# Fitting a nanobody to chorismate lyase

The surface that this nanobody covered on Corynebacterium chorismate lyase combined strands, a neighbouring helix and their flanking loops. It offered aromatic and aliphatic side chains, interspersed with polar and charged ones.

Target sequence: MTTALHPATHPELSLSGLLPRLVRQRWTTNTGLSDDGFCDSVATLPLSQNWSMTLRCTTSDGGINVSQRGLDELGVSIQHAWDFAAINLAEASRSEYGTQFWMRPASAVLGPGCPDGVQVATSRYPISSWLAHPRAFLLLDDHLHTILAAERLVYLVPDPATVIALAGVGHQEATAWAQRAQETRPRHRVQLSSVPLLLVQGFPQDYCLNT

Starting nanobody: QVQLQESGGGLVQAGGSLRLSCAASGNIFSIAAMGWYRQAPGKERELVASISSGGRTKYADSVKGRFTISRDNAKNTVYLQMNSLKPEDTAVYYCAAIPWRLVGIDGNERKSWGYWGQGTQVTVSS

This is the structural model for those sequences.
């Protein structure tokens, strides 16, 4: 009956395995418009002008990207899957004593003389996933505001596993430190952002001058 | 392991001043932030002021301009200078600290504070 096997369909695909992933939004105009019936594209939800969310599913083999076909098989919309992924993200960070993150002063990454700030990390998934859903990002941001005693934070995300929050910096200074963060990125890690980010209504946005 | 001990509370007339101290014993570099909470009888415990490891401060609106939090890293001590005291400032004042390792990030800010002192009473008479 089936004419082809679809290798992207993993037997462990499940709602409980979903996690959100922060990716840079790409604009594509290639010939994909001629792909009739194609549903294996990676499920993607825009977060802001420059940023999108894609879904991953954890498996015993590590993890897979979730396609539109995968969502159809799970019987859920991308919005439902996104909310479920945020719940899973919070659960993946929980211990018997609460949510568990590794933190250190931003100066440990950026060197002496950097603004007051914190680098956050996890051991089980990329910390940048916390920026890929507004409930998760708002919770993280509130906590970091408390730690830094700050009114506003600027985020540096040189790669998916590195999130740095800085307090008390304006656009020009933040831009310089975002470049510095990229210089410290291990070369084997994929680049995520070379510019600073802000939280705007729960979503990551590039910090741009528009005054 | 960090232990917190408050001192400096007492009875003072309205308009007066007090300086609270919180001495931390142990490795102060394990602490990302310190703060002062207060709890009046029959009320919930509320944040009064906090200070980051880098020296940035935050204040409750009700105390801005009257209270100053500061930190002396050489003595492992945080201070709350309370000026222009009002009877509504009467409460038990607690010192708290956030460790560099997070716990309780599910929206309950009090759970994020991993270390608490035993409290010191401040009473402001009219």
């Amino acid at each position: 009956m089936t004419t082809a096997l679809h290798p992207a369909t993993h037997p462990e695909l499940s709602l409980s395995g979903l996690l959100p992933r922060l990716v840079r939004q790409r604009w594509t105009t290639n010939t994909g418009l001629s792909d009739d019936g194609f549903c294996d594209s990676v499920a993607t939800l825009p977060l802001s002008q420059n940023w999108s969310m894609t879904l991953r599913c954890t498996t015993s083999d590590g993890g897979i990207n979730v396609s539109q076909r995968g969502l159809d098989e799970l019987g859920v919309s991308i919005q439902h899957a996104w909310d479920f992924a945020a719940i899973n993200l919070a659960e993946a960070s929980r211990s018997e004593y609460g949510t568990q993150f590794w933190m250190r002063p931003a100066s440990a990454v950026l060197g002496p003389g950097c603004p007051d700030g914190v680098q956050v990390a996890t051991s089980r998934y990329p910390i940048s996933s916390w920026l890929a859903h507004p409930r998760a990002f708002l919770l993280l941001d509130d906590h970091l505001h408390t730690i830094l005693a700050a009114e506003r934070l600027v985020y540096l995300v040189p790669d998916p596993a590195t999130v740095i929050a800085l307090a008390g910096v304006g656009h020009q200074e933040a831009t310089a430190w975002a470049q510095r963060a990229q210089e410290t990125r291990p070369r084997h890690r994929v680049q995520l952002s070379s510019v600073p980010l802000l939280l705007v209504q729960g979503f990551p946005q590039d910090y741009c001058l528009n005054t | 392991q960090v232990q917190l001990q408050e001192s400096g509370g007492g009875l003072v007339q309205a308009g007066g001043s007090l300086r609270l101290s919180c001495a931390a014993s142990g490795n102060i570099f394990s602490i990302a932030a310190m703060g002062w909470y207060r709890q009046a009888p029959g009320k919930e415990r509320e944040l009064v002021a906090s200070i980051s490891s880098g020296g940035r401060t935050k204040y409750a609106d009700s105390v801005k301009g009257r209270f100053t939090i500061s930190r002396d890293n050489a003595k492992n001590t945080v201070y709350l200078q309370m000026n222009s005291l009002k009877p509504e400032d009467t409460a038990v004042y607690y010192c708290a600290a956030i460790p560099w390792r997070l716990v309780g990030i599910d929206g309950n800010e009090r759970k994020s504070w991993g270390y608490w002192g035993q409290g010191t009473q401040v009473t402001v008479s009219s």

Residues are numbered sequentially along each chain, not by an antibody scheme. Every structure and binding outcome described here was computed rather than measured.

At the start, the nanobody's CDR1 loop rested against target Ile147, and CDR2 met target Asp116, Leu148, Ala149 and Ala167. The long CDR3 spanned the target's strands around Phe101 and Met103 and its helix around His143.

## 1. G55R, L102E and I105Q

Consider G55R in CDR2 with L102E and I105Q in CDR3: relative to the starting design, predicted affinity fell sharply. Binder Gly55 had no steady contact, but Leu102 and Ile105 both lay against target Phe101 and His143. The candidate could not be placed reliably. Polar groups probably suited this largely hydrophobic patch poorly, although no single change could be blamed. The start remained the working design.

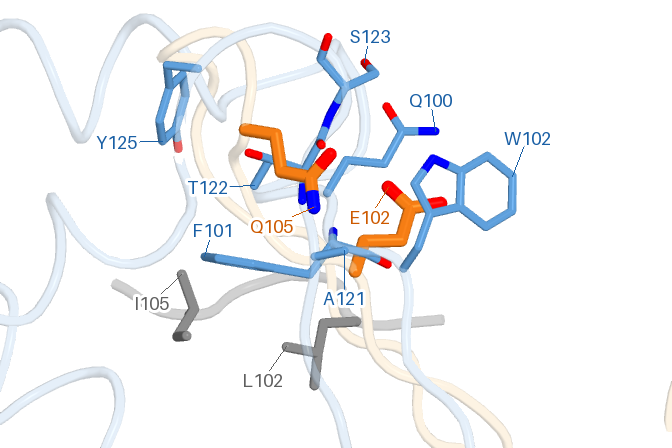
I105Q and L102E are laid onto the earlier pose, with old side chains gray, new ones orange and target residues, including Gln100, Phe101 and Trp102, blue. Here and below, any dashes link polar atoms that lie close in one sampled model; the text follows the consensus of the predictions, so the two can differ.

## 2. A32V

In terms of predicted binding, A32V made the candidate far inferior to the working design. Ala32 in CDR1 only grazed target Ile147, and with valine there, no dependable binding arrangement emerged. The site may have lacked room for a branched side chain.

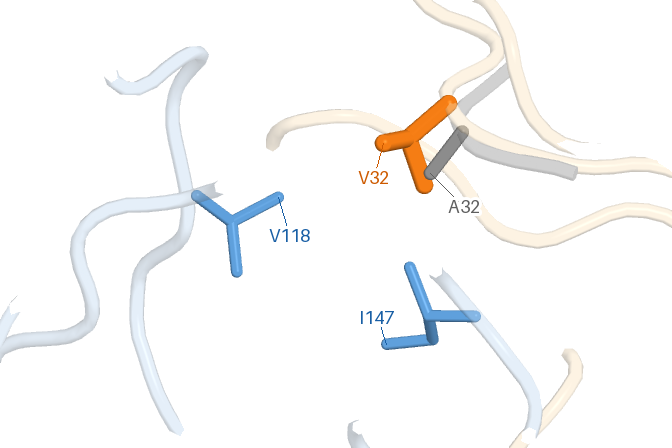
A32V is shown beside target Val118 and Ile147.

## 3. A33T

Following A33T, the nanobody was expected to bind much more weakly. The methyl group of binder Ala33 had nestled against target Ile147, whereas the candidate's placement was uncertain. Threonine's hydroxyl plausibly found no hydrogen-bond partner on that nonpolar surface.

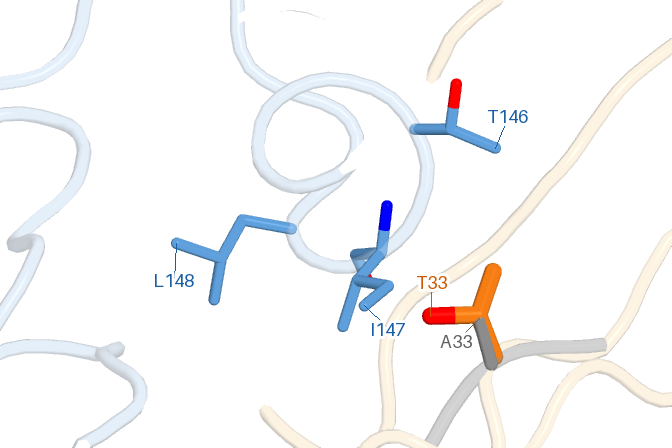
A33T is overlaid on the earlier pose near target Thr146, Ile147 and Leu148.

## 4. R56M

With R56M, computed affinity was lowered relative to the working design. Arg56 in CDR2 had lain against target Asp116 and Ala167, and the methionine candidate gave no trustworthy complex. Methionine is long but uncharged, which suggested that arginine's polar, positive tip mattered near the aspartate.

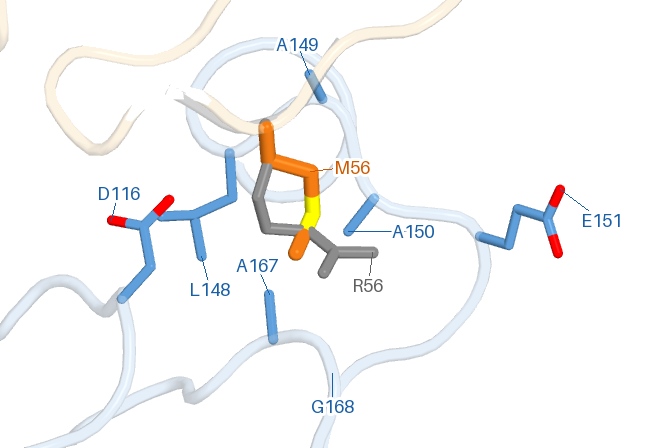
R56M is overlaid on the earlier pose near target Asp116, Leu148 and Ala167.

## 5. V103F and S112R

Together, V103F and S112R made a binder predicted to be superior to the working design. Binder Val103 had merely brushed target Tyr97 and Thr99, while the new phenylalanine settled against target Phe101, Met103 and His143. Binder Ser112 had hydrogen-bonded to that histidine; arginine leaned on it and formed a salt bridge with target Asp142.

Either hydrophobic burial or charge pairing could have explained the gain. Both changes were carried forward.

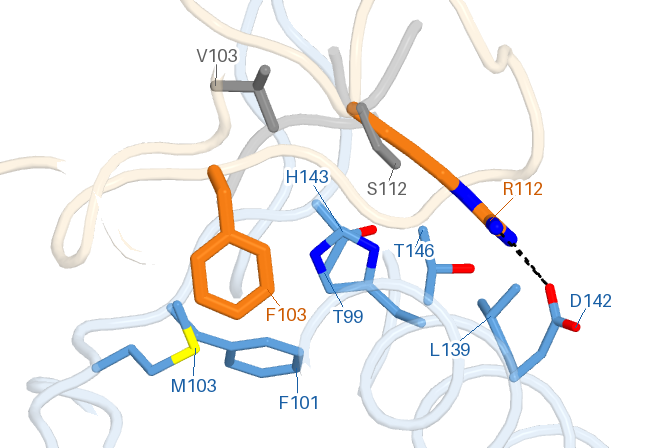
V103F and S112R appear with target Phe101, Met103, Asp142 and His143.

## 6. R101G

After R101G, modelled binding was far stronger. Binder Arg101 had rested on target Trp102. Glycine instead made a backbone-to-backbone hydrogen bond with target Met103, replacing one from binder Trp100. Binder Arg112 gained packing against target Asp142, while binder Ile105 left target Thr99 and binder Asp106 lost its salt bridge to target Arg94.

Glycine permits backbone angles that other residues resist, so it may have let CDR3 settle more comfortably along the target strand. This candidate became the working design.

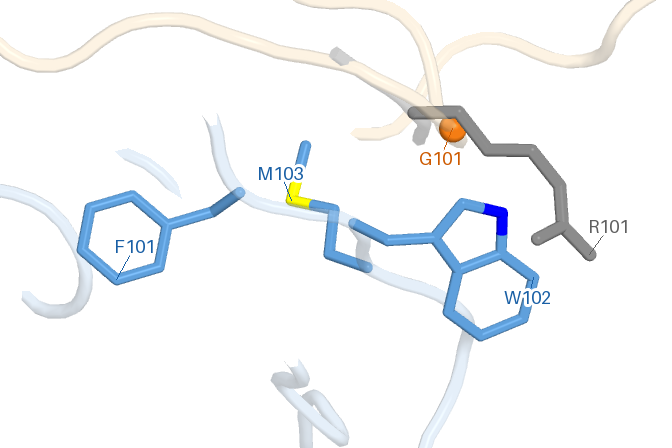
R101G is shown alongside target Phe101, Trp102 and Met103.

## 7. L102F

Consider L102F: predicted affinity was neither appreciably raised nor lowered. Binder Leu102 by now lay against target Gln100. Phenylalanine kept that contact and added target Trp102, but touching more surface brought no evident benefit. The working design kept leucine.

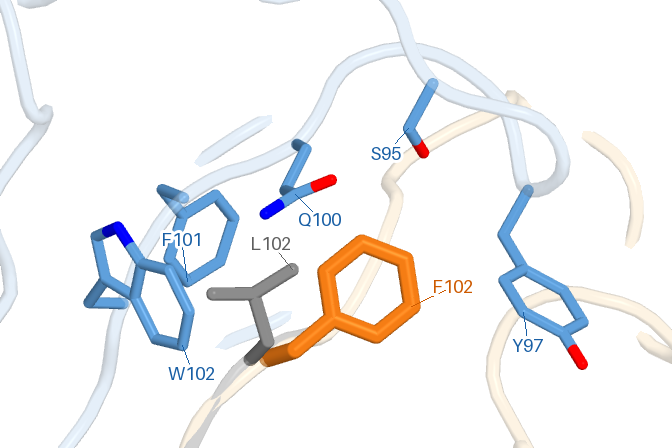
L102F appears near target Gln100, Phe101 and Trp102.

## 8. A32M

For binding the target, A32M was predicted to leave the candidate far behind the working design. Binder Ala32 lightly touched target Met103 and Ile147, and the methionine version could not be positioned with confidence. Since both a flexible and a branched hydrophobic replacement had fared badly, size seemed the likely problem.

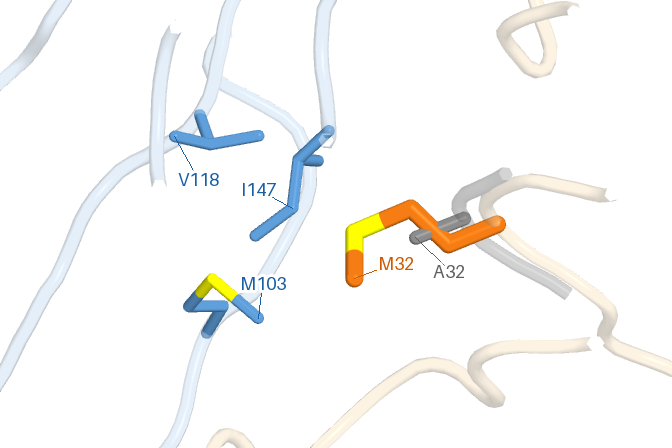
A32M is shown with target Met103, Val118 and Ile147.

## 9. K58E

Following K58E, the nanobody was predicted to bind far more weakly. Lys58 in CDR2 only skimmed target Ala149, and the candidate had no reliable placement. So light a contact did not explain the loss, though reversing the charge might have caused repulsion from acidic target residues in this region.

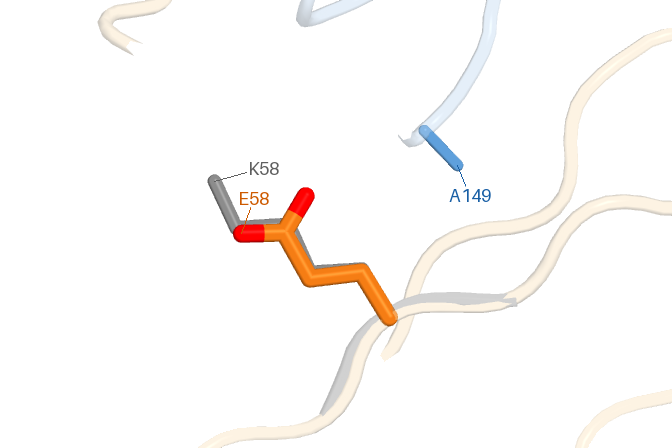
K58E is laid onto the earlier pose beside target Ala149.

## 10. R56S

Relative to the working design, R56S greatly lowered computed affinity. Binder Arg56 had contacted target Asp116 and Ala167 and hydrogen-bonded to the backbone of target Leu148. Serine offered just a hydrogen bond to Asp116. Taken with R56M, this suggested that the position needed both reach and a positive, hydrogen-bonding tip.

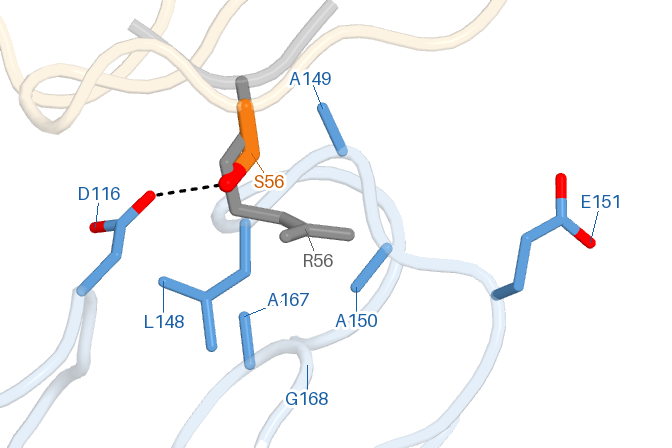
R56S appears with target Asp116, Leu148 and Ala167.

## 11. L102F, E109R and R110E

In predicted binding, L102F, E109R and R110E made the candidate superior to the working design. Binder Phe102 lay on target Thr99 and Trp102, where leucine had met Gln100. Binder Glu109 had lacked a steady partner, but arginine formed a salt bridge with target Asp142. Binder position 110 made no lasting contact before or after.

Nearby, binder Phe103 gained a backbone hydrogen bond with target Gln100 and contact with target Trp102. Binder Ile105 shifted its backbone hydrogen bond from target Thr99 to Gln100, and binder Arg112 lost some packing against Asp142.

Because L102F alone had been neutral, the charge changes probably contributed, perhaps through the new salt bridge, but neither was tested separately. All three entered the working design.

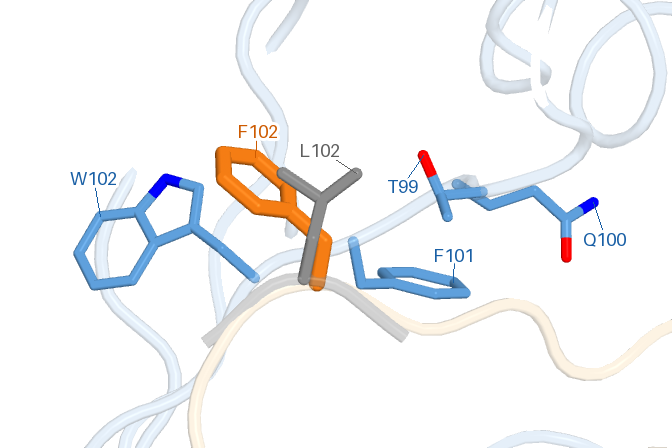
L102F is shown against target Thr99, Gln100, Phe101 and Trp102.

## 12. G101S, F103I and I105S

After G101S, F103I and I105S, binding was expected to be much weaker. Binder Ser101 lacked glycine's backbone bond to target Met103. Binder Ile103 still met target Phe101, Met103 and His143, but lost the contact with target Trp102 and the backbone bonds to target Gln100 and Phe101. Binder Ile105 had sat among target Phe101, Trp130, Leu139, Leu140 and His143, whereas serine scarcely reached target Tyr97 and Gly98.

Binder Trp100 regained its backbone bond to Met103, and Arg112 added contacts. The lost strand pairing and burial apparently outweighed these gains, though each change's share was unknown.

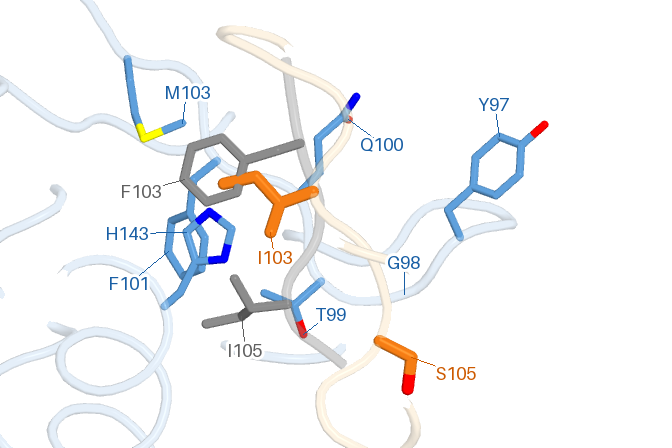
F103I and I105S appear with target Tyr97, Phe101, Met103 and His143.

## 13. A32Y and I105V

Consider A32Y with I105V: modelled affinity dropped steeply. Binder Ala32 had made only glancing contacts, while Ile105 occupied the target's hydrophobic patch around Trp130. No convincing complex emerged. Tyrosine fitted the pattern of poorly tolerated bulk at position 32, so the effect of shortening Ile105 remained unresolved.

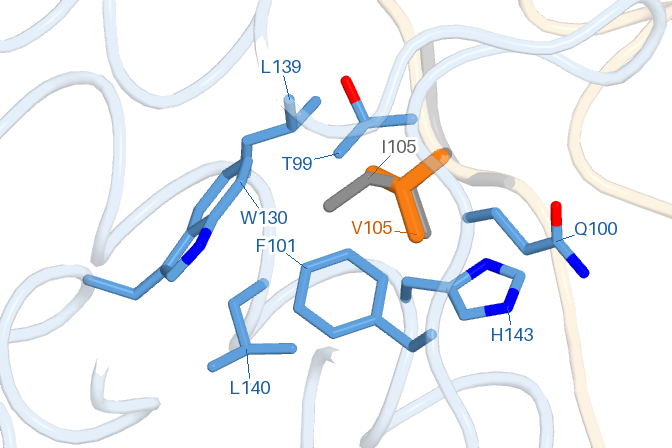
I105V is shown near target Phe101, Trp130, Leu139 and Leu140.

## 14. F29D and A33V

The CDR1 changes F29D and A33V yielded a binder predicted to surpass the working design. Neither residue at binder position 29 touched the target steadily, and binder Val33, like alanine, rested on target Ile147. Elsewhere, binder Trp100 gained contact with Ile147, and binder Phe103 with target Val120. Binder Arg56 exchanged its hydrogen bond to target Leu148 for packing against Ala149, and binder Ile105 left target Leu140.

Valine resembles threonine in shape, so the earlier A33T result may have reflected polarity more than size. However, the surrounding sequence differed, and F29D could also have contributed. Both changes were kept.

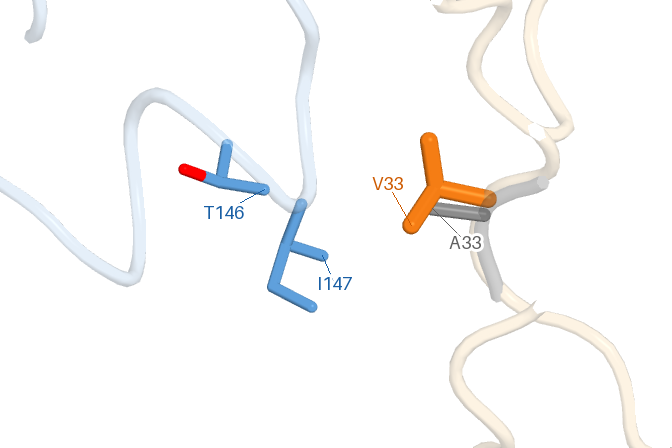
A33V appears beside target Thr146 and Ile147.

## 15. S52D

Following S52D, the nanobody was computed to bind far more weakly. Ser52 in CDR2 had fitted against target Leu148; aspartate instead hydrogen-bonded to the backbone of target Ala149. Binder Lys58 and Arg112 gained hydrogen bonds, but CDR3 lost others to target Gln100, along with its contact with target Val120. A negative charge near target Asp116 may have nudged the interface out of alignment.

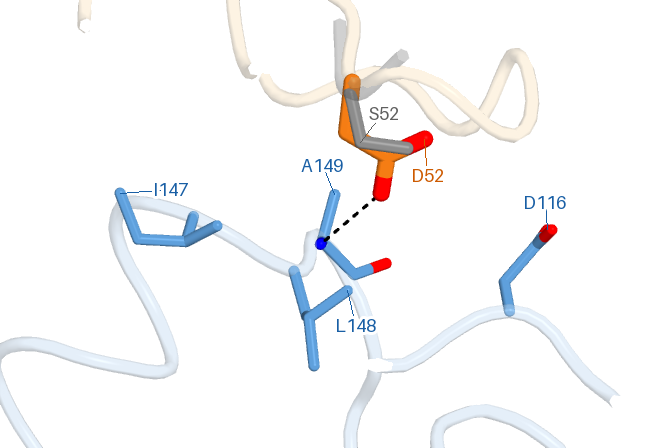
S52D is shown with target Asp116, Leu148 and Ala149.

## 16. W100L, F103Q and R109Y

With W100L, F103Q and R109Y, predicted affinity fell far below that of the working design. Binder Leu100 retained target Met103 and Pro105 but lost tryptophan's reach to Arg104, Val118 and Ile147. Binder Gln103 hydrogen-bonded to target His143 and touched Ile147, yet gave up packing against target Phe101, Trp102 and Val120. Binder Tyr109 offered no steady contact in place of the salt bridge to target Asp142. Lost aromatic surface and lost charge pairing were both plausible causes, and the changes were dropped.

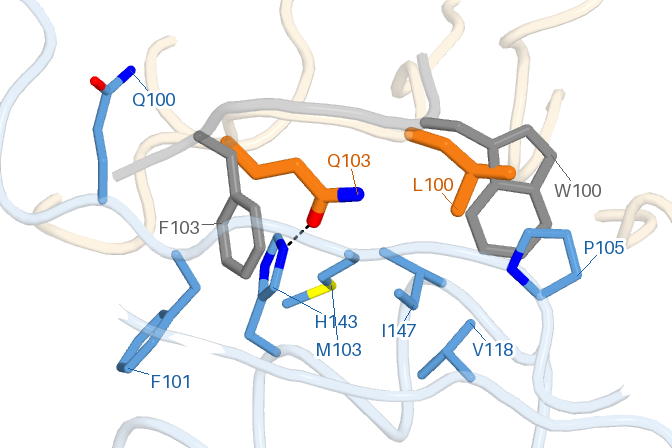
F103Q and W100L appear with target Phe101, Met103, Pro105, His143 and Ile147.

## What this target wanted from a binder

Candidate 14 was the best overall, with a confidently modelled interface and far better predicted binding than the start. It carried F29D, A33V, R101G, L102F, V103F, E109R, R110E and S112R.

Final nanobody: QVQLQESGGGLVQAGGSLRLSCAASGNIDSIAVMGWYRQAPGKERELVASISSGGRTKYADSVKGRFTISRDNAKNTVYLQMNSLKPEDTAVYYCAAIPWGFFGIDGNREKRWGYWGQGTQVTVSS

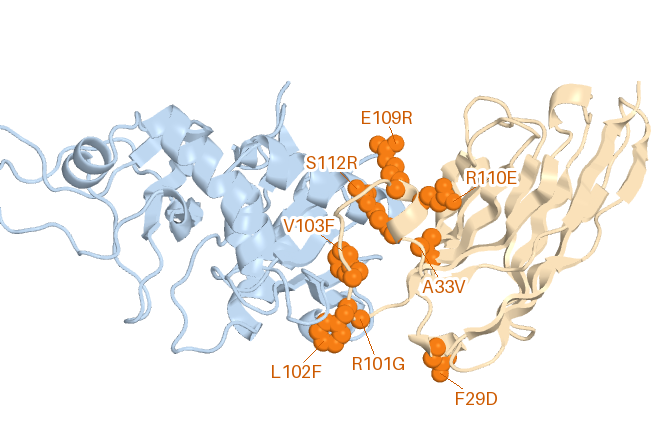
The whole final complex shows the target in pale blue and the binder in pale orange, with side chains that differ from the start as orange spheres.

The predictions favored a CDR3 whose backbone paired with the target from Gln100 to Met103, and glycine at binder position 101 was the clearest individual gain. Around it they favored large hydrophobic residues, with binder Trp100, Phe103 and Ile105 bridging the target's strands and helix, and arginines at binder positions 109 and 112 facing target Asp142. Those preferences came from combined changes and were less certain individually. Binder position 102 accepted leucine or phenylalanine.

In CDR1, the predictions favored alanine at 32 and a small nonpolar residue at 33, against target Ile147. In CDR2, they favored a small, neutral Ser52 and the long, positive Arg56 and Lys58. They argued against bulk at binder position 32, acidic residues at 52 or 58, and polar replacements for the side chains covering the target's hydrophobic patch.